The chemical problem at this site was how to cover a mostly greasy surface, part helix and part loop, with charged and polar side chains around its edges. The target was a DinB superfamily protein from Planctomycetota, possibly a single domain of it, and the binder was a 91-residue minibinder. Nothing here was measured: all structures and outcomes were computed.

Target sequence: MAASAKRSLDFHTSDEVVAEIQRLRSGGYSRTKNWNLTQVCEHLTATMSGGMDGFGFRLPWILRATIIKWIFNRMLKTRKMSSGPTMDRLKPKSDGADDDDAIIDACIATIERAHAFQGPIEKYPFLNELKVEDWQQFMWMHAGHHLGFLIPKEANVESV

Starting binder sequence: MSEEERRLLMTVEFLEYIVRLLKAMRDDVEEELAELERAYREAKEEGLVDYERKKREYLEDKAELEGAIELAKRFYRYYRRKLEEFRRENR

Here is the predicted structure of the unmutated complex.
């Protein structure tokens, strides 16, 4: 088997996201990048909570109406997220040495809250108008992007 | 820090992020185009349907991303200047 590479995960539902988190937690995994499962979960929690509860700021209207709108629409159309940088305020705080079940459980609870969330996403700092359904799809896509760097050990059965 | 300074600082930091994100998107498109070209050479031309259409679409996407990068850089410089002016006027 070739070296483990980032997986392409295209999640359309919260159930798919939760199932993958549980698979990685129970079966073990290797990572192709720096973050362990706990760190991924911290980041996903911060991003989803920010969307539902607010980030505490809003960008100038012109940025939201032009560049940011274009980026968001492109991501939803392509169902792809680039390996871009992470904003410092959204980076995980744990050191990534060991997994923490409480943090992983909190992320799963946040995913369930995001699934049930009915909006409005009026406090979202990046866009003028955002449908809850589009935001949810963006959250599942985002989860797939980061979880894709973790390779379940079951998928690496033939690694020797 | 005042509310206006906080908003300007957050805007500048976000635009730095946006420029890097757009560059990452362009790099991804460039990689996809390189894969298309490789597949075209390997298929000896007869086996790669829609090659010219796909190539054109990738090149158009790249051009749009390059335009977006330049626009984001111009916004960055504008808000960076406003932040510096605000800080100078409120020392």
């Amino acid at each position: 088997m070739a070296a483990s590479a980032k997986r392409s995960l295209d999640f359309h539902t919260s159930d798919e996201v939760v199932a993958e988190i549980q698979r990685l937690r129970s079966g073990g995994y290797s990572r192709t990048k720096n973050w362990n499962l706990t760190q991924v979960c911290e980041h996903l929690t911060a991003t989803m909570s920010g969307g539902m509860d607010g980030f505490g700021f809003r960008l100038p209207w012109i940025l939201r109406a032009t560049i940011i709108k274009w980026i968001f629409n492109r991501m939803l159309k392509t169902r792809k997220m680039s390996s871009g940088p992470t904003m410092d305020r959204l980076k995980p705080k744990s050191d990534g040495a060991d997994d923490d079940d409480a943090i992983i459980d909190a992320c799963i609870a946040t995913i369930e809250r995001a699934h049930a969330f009915q909006g409005p996403i009026e406090k979202y700092p990046f866009l003028n108008e955002l449908k809850v359904e589009d935001w949810q799809q963006f959250m599942w896509m985002h989860a797939g992007h980061h979880l894709g760097f973790l390779i379940p050990k079951e998928a690496n059965v033939e690694s020797v | 820090m005042s509310e206006e300074e906080r908003r300007l600082l957050m805007t500048v930091e976000f635009l730095e992020y946006i420029v890097r994100l757009l560059k990452a998107m362009r790099d991804d498109v460039e990689e996809e185009l390189a894969e298309l070209e490789r597949a075209y050479r390997e298929a000896k031309e007869e086996g790669l349907v829609d090659y010219e259409r796909k190539k054109r679409e990738y090149l158009e996407d790249k051009a749009e991303l390059e335009g977006a990068i330049e626009l984001a850089k111009r916004f960055y410089r504008y808000y960076r200047r406003k932040l510096e002016e605000f800080r100078r006027e409120n020392r």

The binder met the target with two helices. Each trial mutated the best design so far, called the baseline, and was compared with it.

Trial 1 made four mutations in helix 1: arginine 6 to serine, tyrosine 17 to phenylalanine, isoleucine 18 to tryptophan and methionine 25 to tryptophan. This variant was expected to bind far less tightly than the baseline. The original residues had, respectively, hydrogen-bonded to the target's Gly56 backbone and rested on its Pro85 and Met87, its Ile71 and its Met75. The variant could not be placed reliably on the target. Two bulky indoles may have crowded the interface, but no single mutation could be blamed.

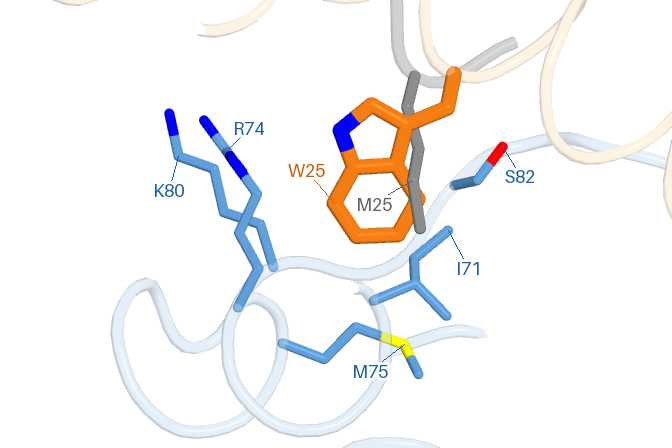
Methionine 25 to tryptophan near the target's Ile71, Arg74 and Met75, with the old side chain gray, the new one orange and target residues blue. The close-ups each come from a single predicted structure, whose polar contacts are dashed; the discussion ignores those that don't recur across predictions.

With alanine 72 to isoleucine applied to helix 2 in trial 2, predicted binding was greatly reduced. Alanine had only grazed the target's Ile67, whereas isoleucine pressed against it. The binder's Ile18 and Met25 picked up contacts, while its Tyr79 left the target's Leu63. The larger side chain may have shifted the helices in a space that was already full.

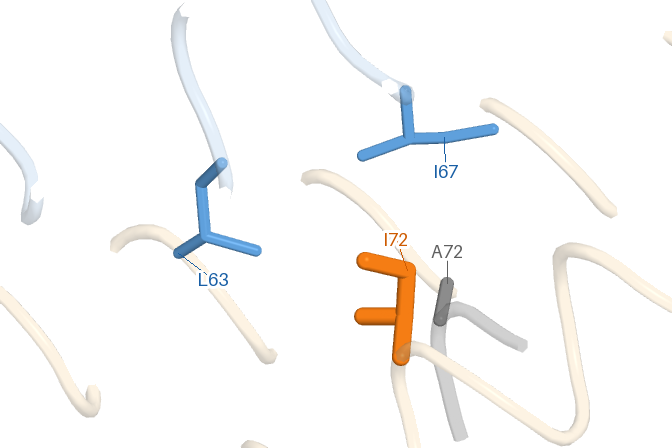
Alanine 72 to isoleucine beside the target's Leu63 and Ile67.

Trial 3 tested glutamate 89 to alanine, near the end of helix 2, and the computed verdict was neutral. Neither residue made lasting contact with the target, which probably explains why the charge was dispensable. The baseline was kept.

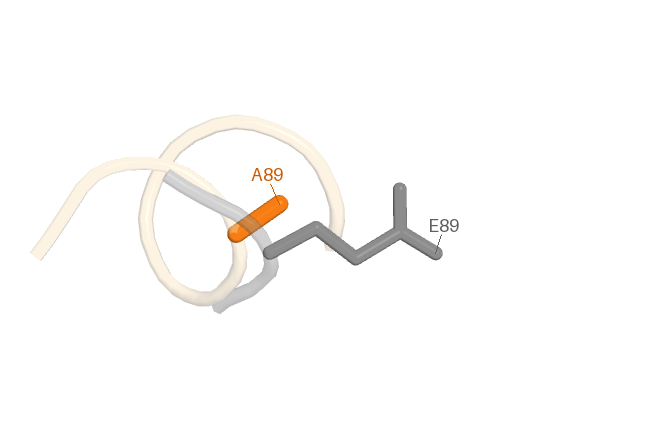
Glutamate 89 to alanine, with no target residue close enough to be drawn.

After phenylalanine 14 to leucine in trial 4, the modelled binder held the target more loosely than the baseline did. The ring, on helix 1, had sat among the target's Leu59, Ile68, Met87 and Phe126. Leucine kept this hydrophobic setting except for Ile68, and the binder's Ile18 traded the target's Ile71 for Ile68. That rearrangement may have contributed to the loss.

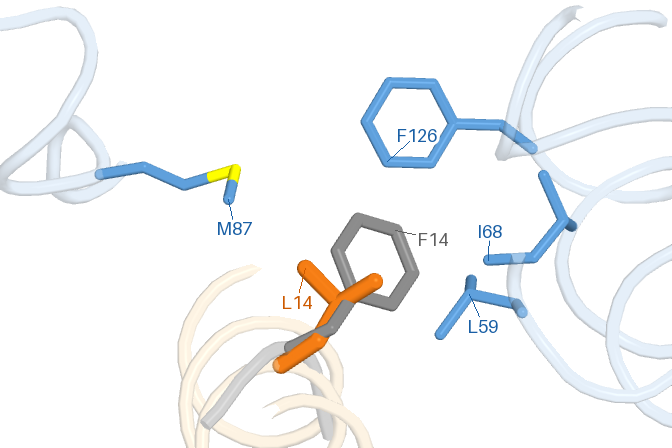
Phenylalanine 14 to leucine among the target's Leu59, Ile68, Met87 and Phe126.

In trial 5, predicted binding after threonine 11 to aspartate was worse than that of the baseline. Threonine, on helix 1, had lain against the target's Leu59 and Pro60, but aspartate retained only Pro60. The binder's Tyr79 also lost the target's Leu63, although Met25 gained contacts farther along helix 1. A carboxylate is costly to strip of water, and this nonpolar patch presumably offered nothing in return.

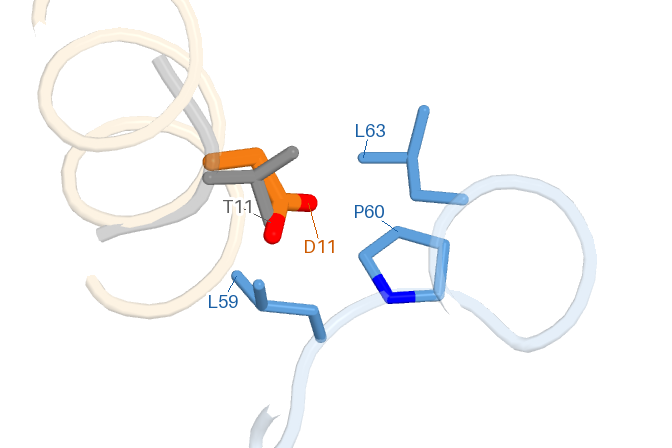
Threonine 11 to aspartate near the target's Leu59, Pro60 and Leu63.

The phenylalanine 75 to isoleucine variant of trial 6 was expected to bind less tightly than the baseline. From helix 2, the ring had spanned the target's Ile62, Leu63 and Ile67. Isoleucine reached only Leu63, which the binder's Tyr79 no longer touched. The shorter side chain apparently covered too little of this hydrophobic ridge.

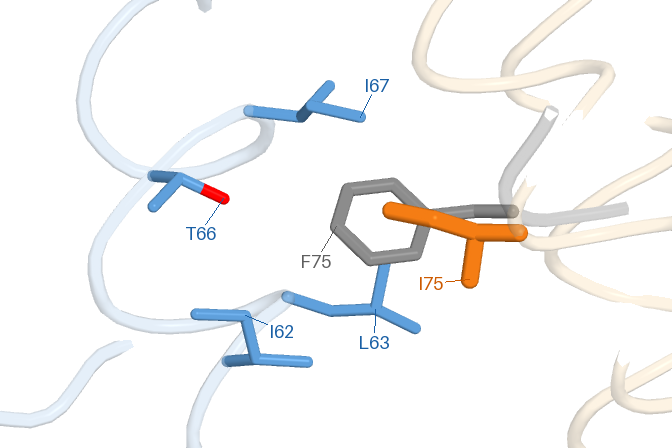
Phenylalanine 75 to isoleucine facing the target's Ile62, Leu63 and Ile67.

With phenylalanine 14 to valine applied in trial 7, predicted binding was maintained, and the baseline stood. Like leucine, valine kept the target's Leu59, Met87 and Phe126 and gave up Ile68. This time, however, the binder's Ile18 took up Ile68 without releasing the target's Ile71. Since the smaller valine fared better than leucine, shape and the response of neighbors seemed to matter more here than volume.

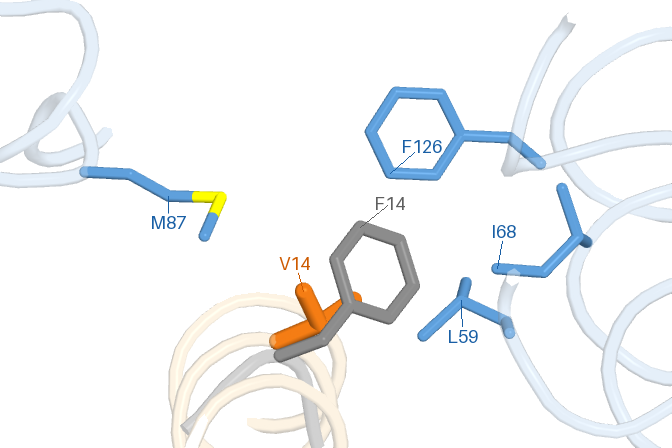
Phenylalanine 14 to valine among the target's Leu59, Ile68, Met87 and Phe126.

Trial 8 combined tyrosine 17 to alanine, aspartate 61 to arginine, alanine 68 to isoleucine and phenylalanine 75 to isoleucine. The verdict was a large predicted loss. The binder's Ala17 lost the target's Met87 and scarcely reached Pro85. Its Arg61 put a positive charge beside the target's Arg74, where aspartate had formed a salt bridge. Its Ile68 added the target's Ile67 to an existing contact with Trp70, and its Ile75 again reached only Leu63. The mutation at 75 had cost less on its own, so the others probably added to the damage, in unknown shares.

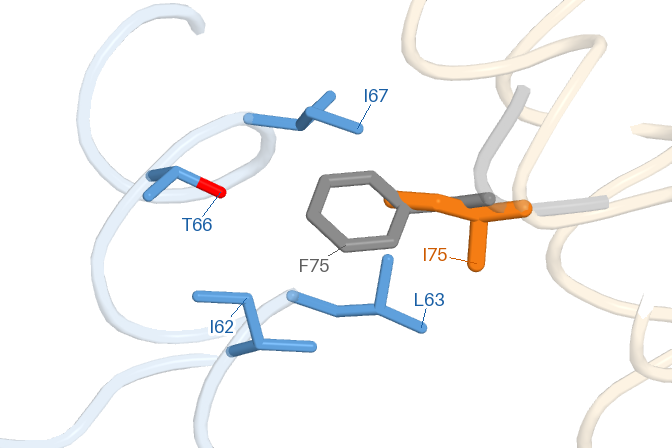
Phenylalanine 75 to isoleucine near the target's Ile62, Leu63, Thr66 and Ile67.

After tyrosine 17 to isoleucine in trial 9, the binder was predicted to hold the target more tightly than the baseline did. Both side chains lay on the target's loop residues Pro85 and Met87, so the contacts did not explain the gain. A compact, wholly nonpolar group may simply have fitted there better than a phenol. This design became the baseline.

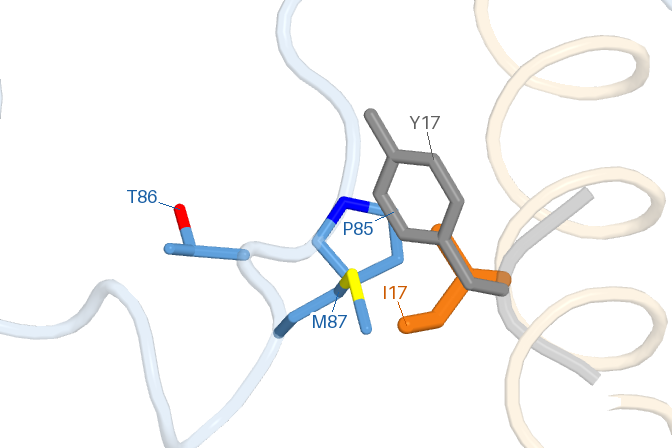
Tyrosine 17 to isoleucine against the target's Pro85, Thr86 and Met87.

In trial 10, computed binding after leucine 22 to glycine was far worse than that of the baseline. Leucine had reached from helix 1 to the target's Ile67 and Ile71, and glycine made no stable contact. New contacts from the binder's Met25 to the target's Ile71 and Arg74 did not compensate. Glycine probably left a hydrophobic cavity and may also have loosened the helix.

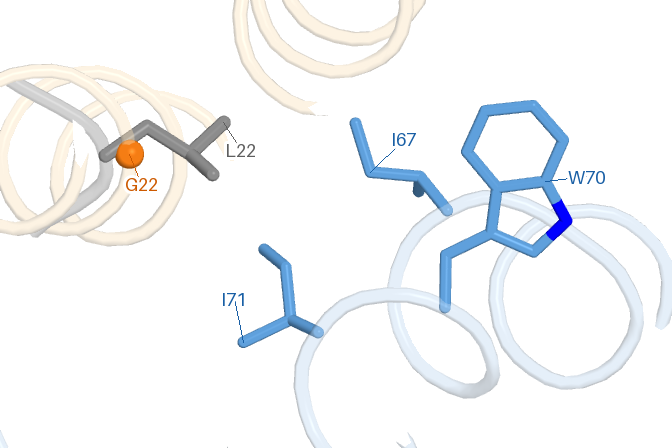
Leucine 22 to glycine near the target's Ile67, Trp70 and Ile71.

The tyrosine 79 to leucine variant of trial 11 was expected to bind much less tightly than the baseline. Tyrosine had extended from helix 2 onto the target's Pro60 and Leu63, whereas leucine lost touch with the target, despite added contacts from the binder's Thr11 and Leu21. Aromatic rings stack well on proline, and leucine presumably lacked both the flat face and the reach.

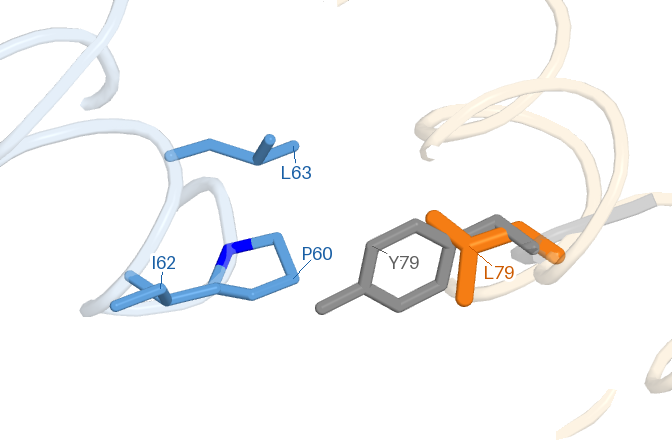
Tyrosine 79 to leucine near the target's Pro60, Ile62 and Leu63.

With methionine 10 to isoleucine applied to helix 1 in trial 12, predicted binding was enhanced. Methionine had rested on the target's Phe57 in the baseline, and isoleucine touched both Phe57 and Arg89. The binder's Glu13 met the target's Met87, and its Arg6 regained a hydrogen bond to the Gly56 backbone, though close to the like charge of Arg89. The stiffer side chain may have seated this end of the helix more firmly. The mutation joined Ile17 in the baseline.

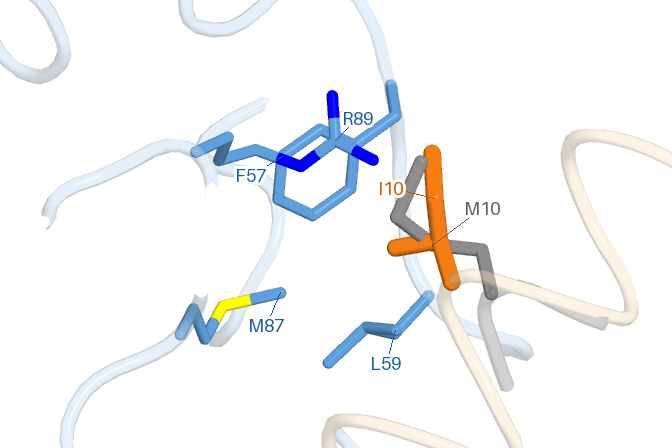
Methionine 10 to isoleucine near the target's Phe57, Met87 and Arg89.

Trial 13 brought together glutamate 4 to lysine, arginine 6 to glutamate, arginine 7 to tyrosine and leucine 65 to isoleucine. The verdict was a predicted gain. The binder's Glu6 gave up the backbone hydrogen bond but replaced repulsion from the target's Arg89 with a salt bridge. Its Tyr7 lay on the target's Pro60, where arginine had made no lasting contact, and position 4 stayed out of the interface. On helix 2, Ile65 only brushed the target's Trp70 and Arg74, which leucine had covered, while the binder's Met25 moved onto them from the target's Met75. The charge pair and the new ring were plausible causes, but neither was tested alone. All four mutations were carried forward.

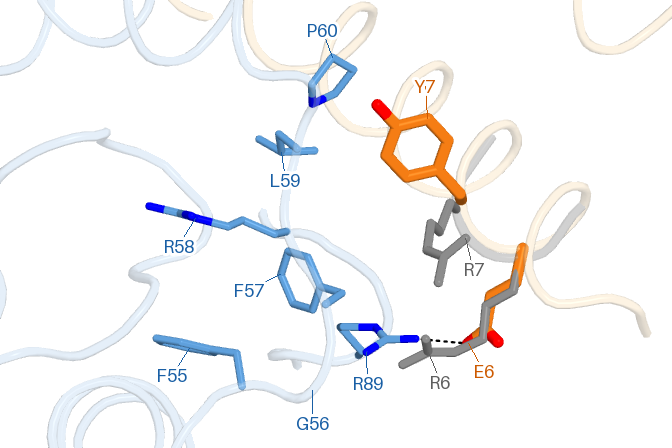
Arginine 6 to glutamate and arginine 7 to tyrosine near the target's Gly56, Phe57, Pro60 and Arg89.

After alanine 72 to leucine in trial 14, the modelled binder held the target far more loosely than the baseline did. Leucine made firm contact with the target's Ile67, which alanine had just skimmed, and the binder's Leu22 lost its own contact with that residue. Together with the isoleucine result, this suggested that position 72 had no room for a large aliphatic side chain.

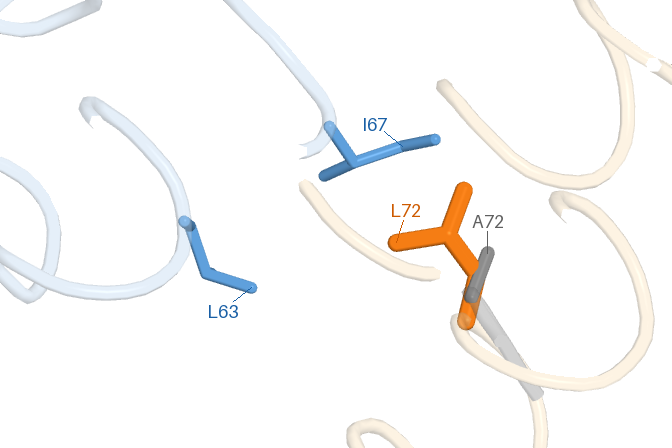
Alanine 72 to leucine beside the target's Leu63 and Ile67.

In trial 15, predicted binding after leucine 21 to methionine, isoleucine 65 to tyrosine, leucine 71 to phenylalanine and phenylalanine 75 to leucine was worse than that of the baseline. Leu21, on helix 1, had lain on the target's Met75 and Ser82, while methionine made only glancing contacts. The binder's Tyr65 covered the target's Trp70 and hydrogen-bonded to Arg74, and its Phe71 settled on Thr66 and Ile67, where leucine had hardly touched. Its Leu75 kept the target's Leu63 but lost Ile62. The losses at 21 and 75 may have outweighed the added contacts, though the effects could not be separated.

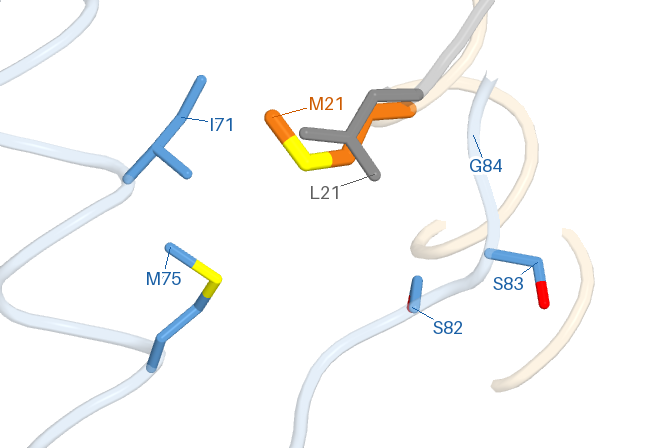
Leucine 21 to methionine near the target's Ile71, Met75, Ser82 and Ser83.

The best design overall came from trial 13 and differed from the start by Lys4, Glu6, Tyr7, Ile10, Ile17 and Ile65. It was predicted to bind far better than the starting design, with a confidently modelled interface.

Final binder sequence: MSEKEEYLLITVEFLEIIVRLLKAMRDDVEEELAELERAYREAKEEGLVDYERKKREYLEDKAEIEGAIELAKRFYRYYRRKLEEFRRENR

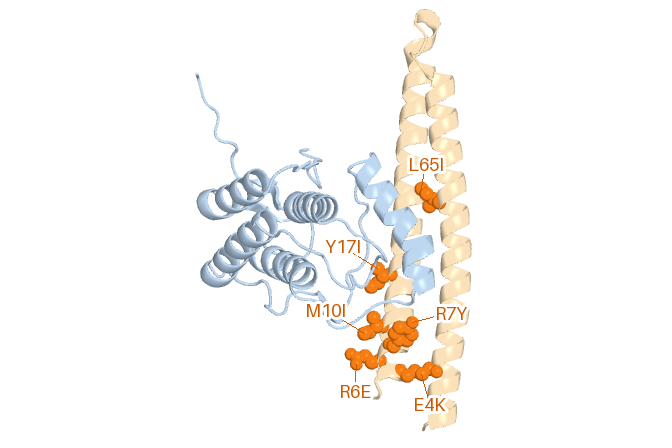
The final complex, with the target pale blue, the binder pale orange and side chains that differ from the start as orange spheres.

For this target, the predictions favored a closely fitted hydrophobic face. On binder helix 1, that meant isoleucine at 10 against the target's Phe57, isoleucine at 17 against Pro85 and Met87, phenylalanine or valine at 14 among Leu59, Met87 and Phe126, and leucine at 22 against Ile67 and Ile71. On helix 2, it meant aromatic rings at 75 and 79, over the target's Ile62, Leu63 and Pro60, and a small residue at 72. With less direct evidence, they also favored tyrosine at binder position 7 and acidic residues at 6 and 61, opposite the target's Arg89 and Arg74. They argued against aspartate at binder position 11, leucine at 14, glycine at 22, bulk at 72 and aliphatic replacements for the rings at 75 and 79.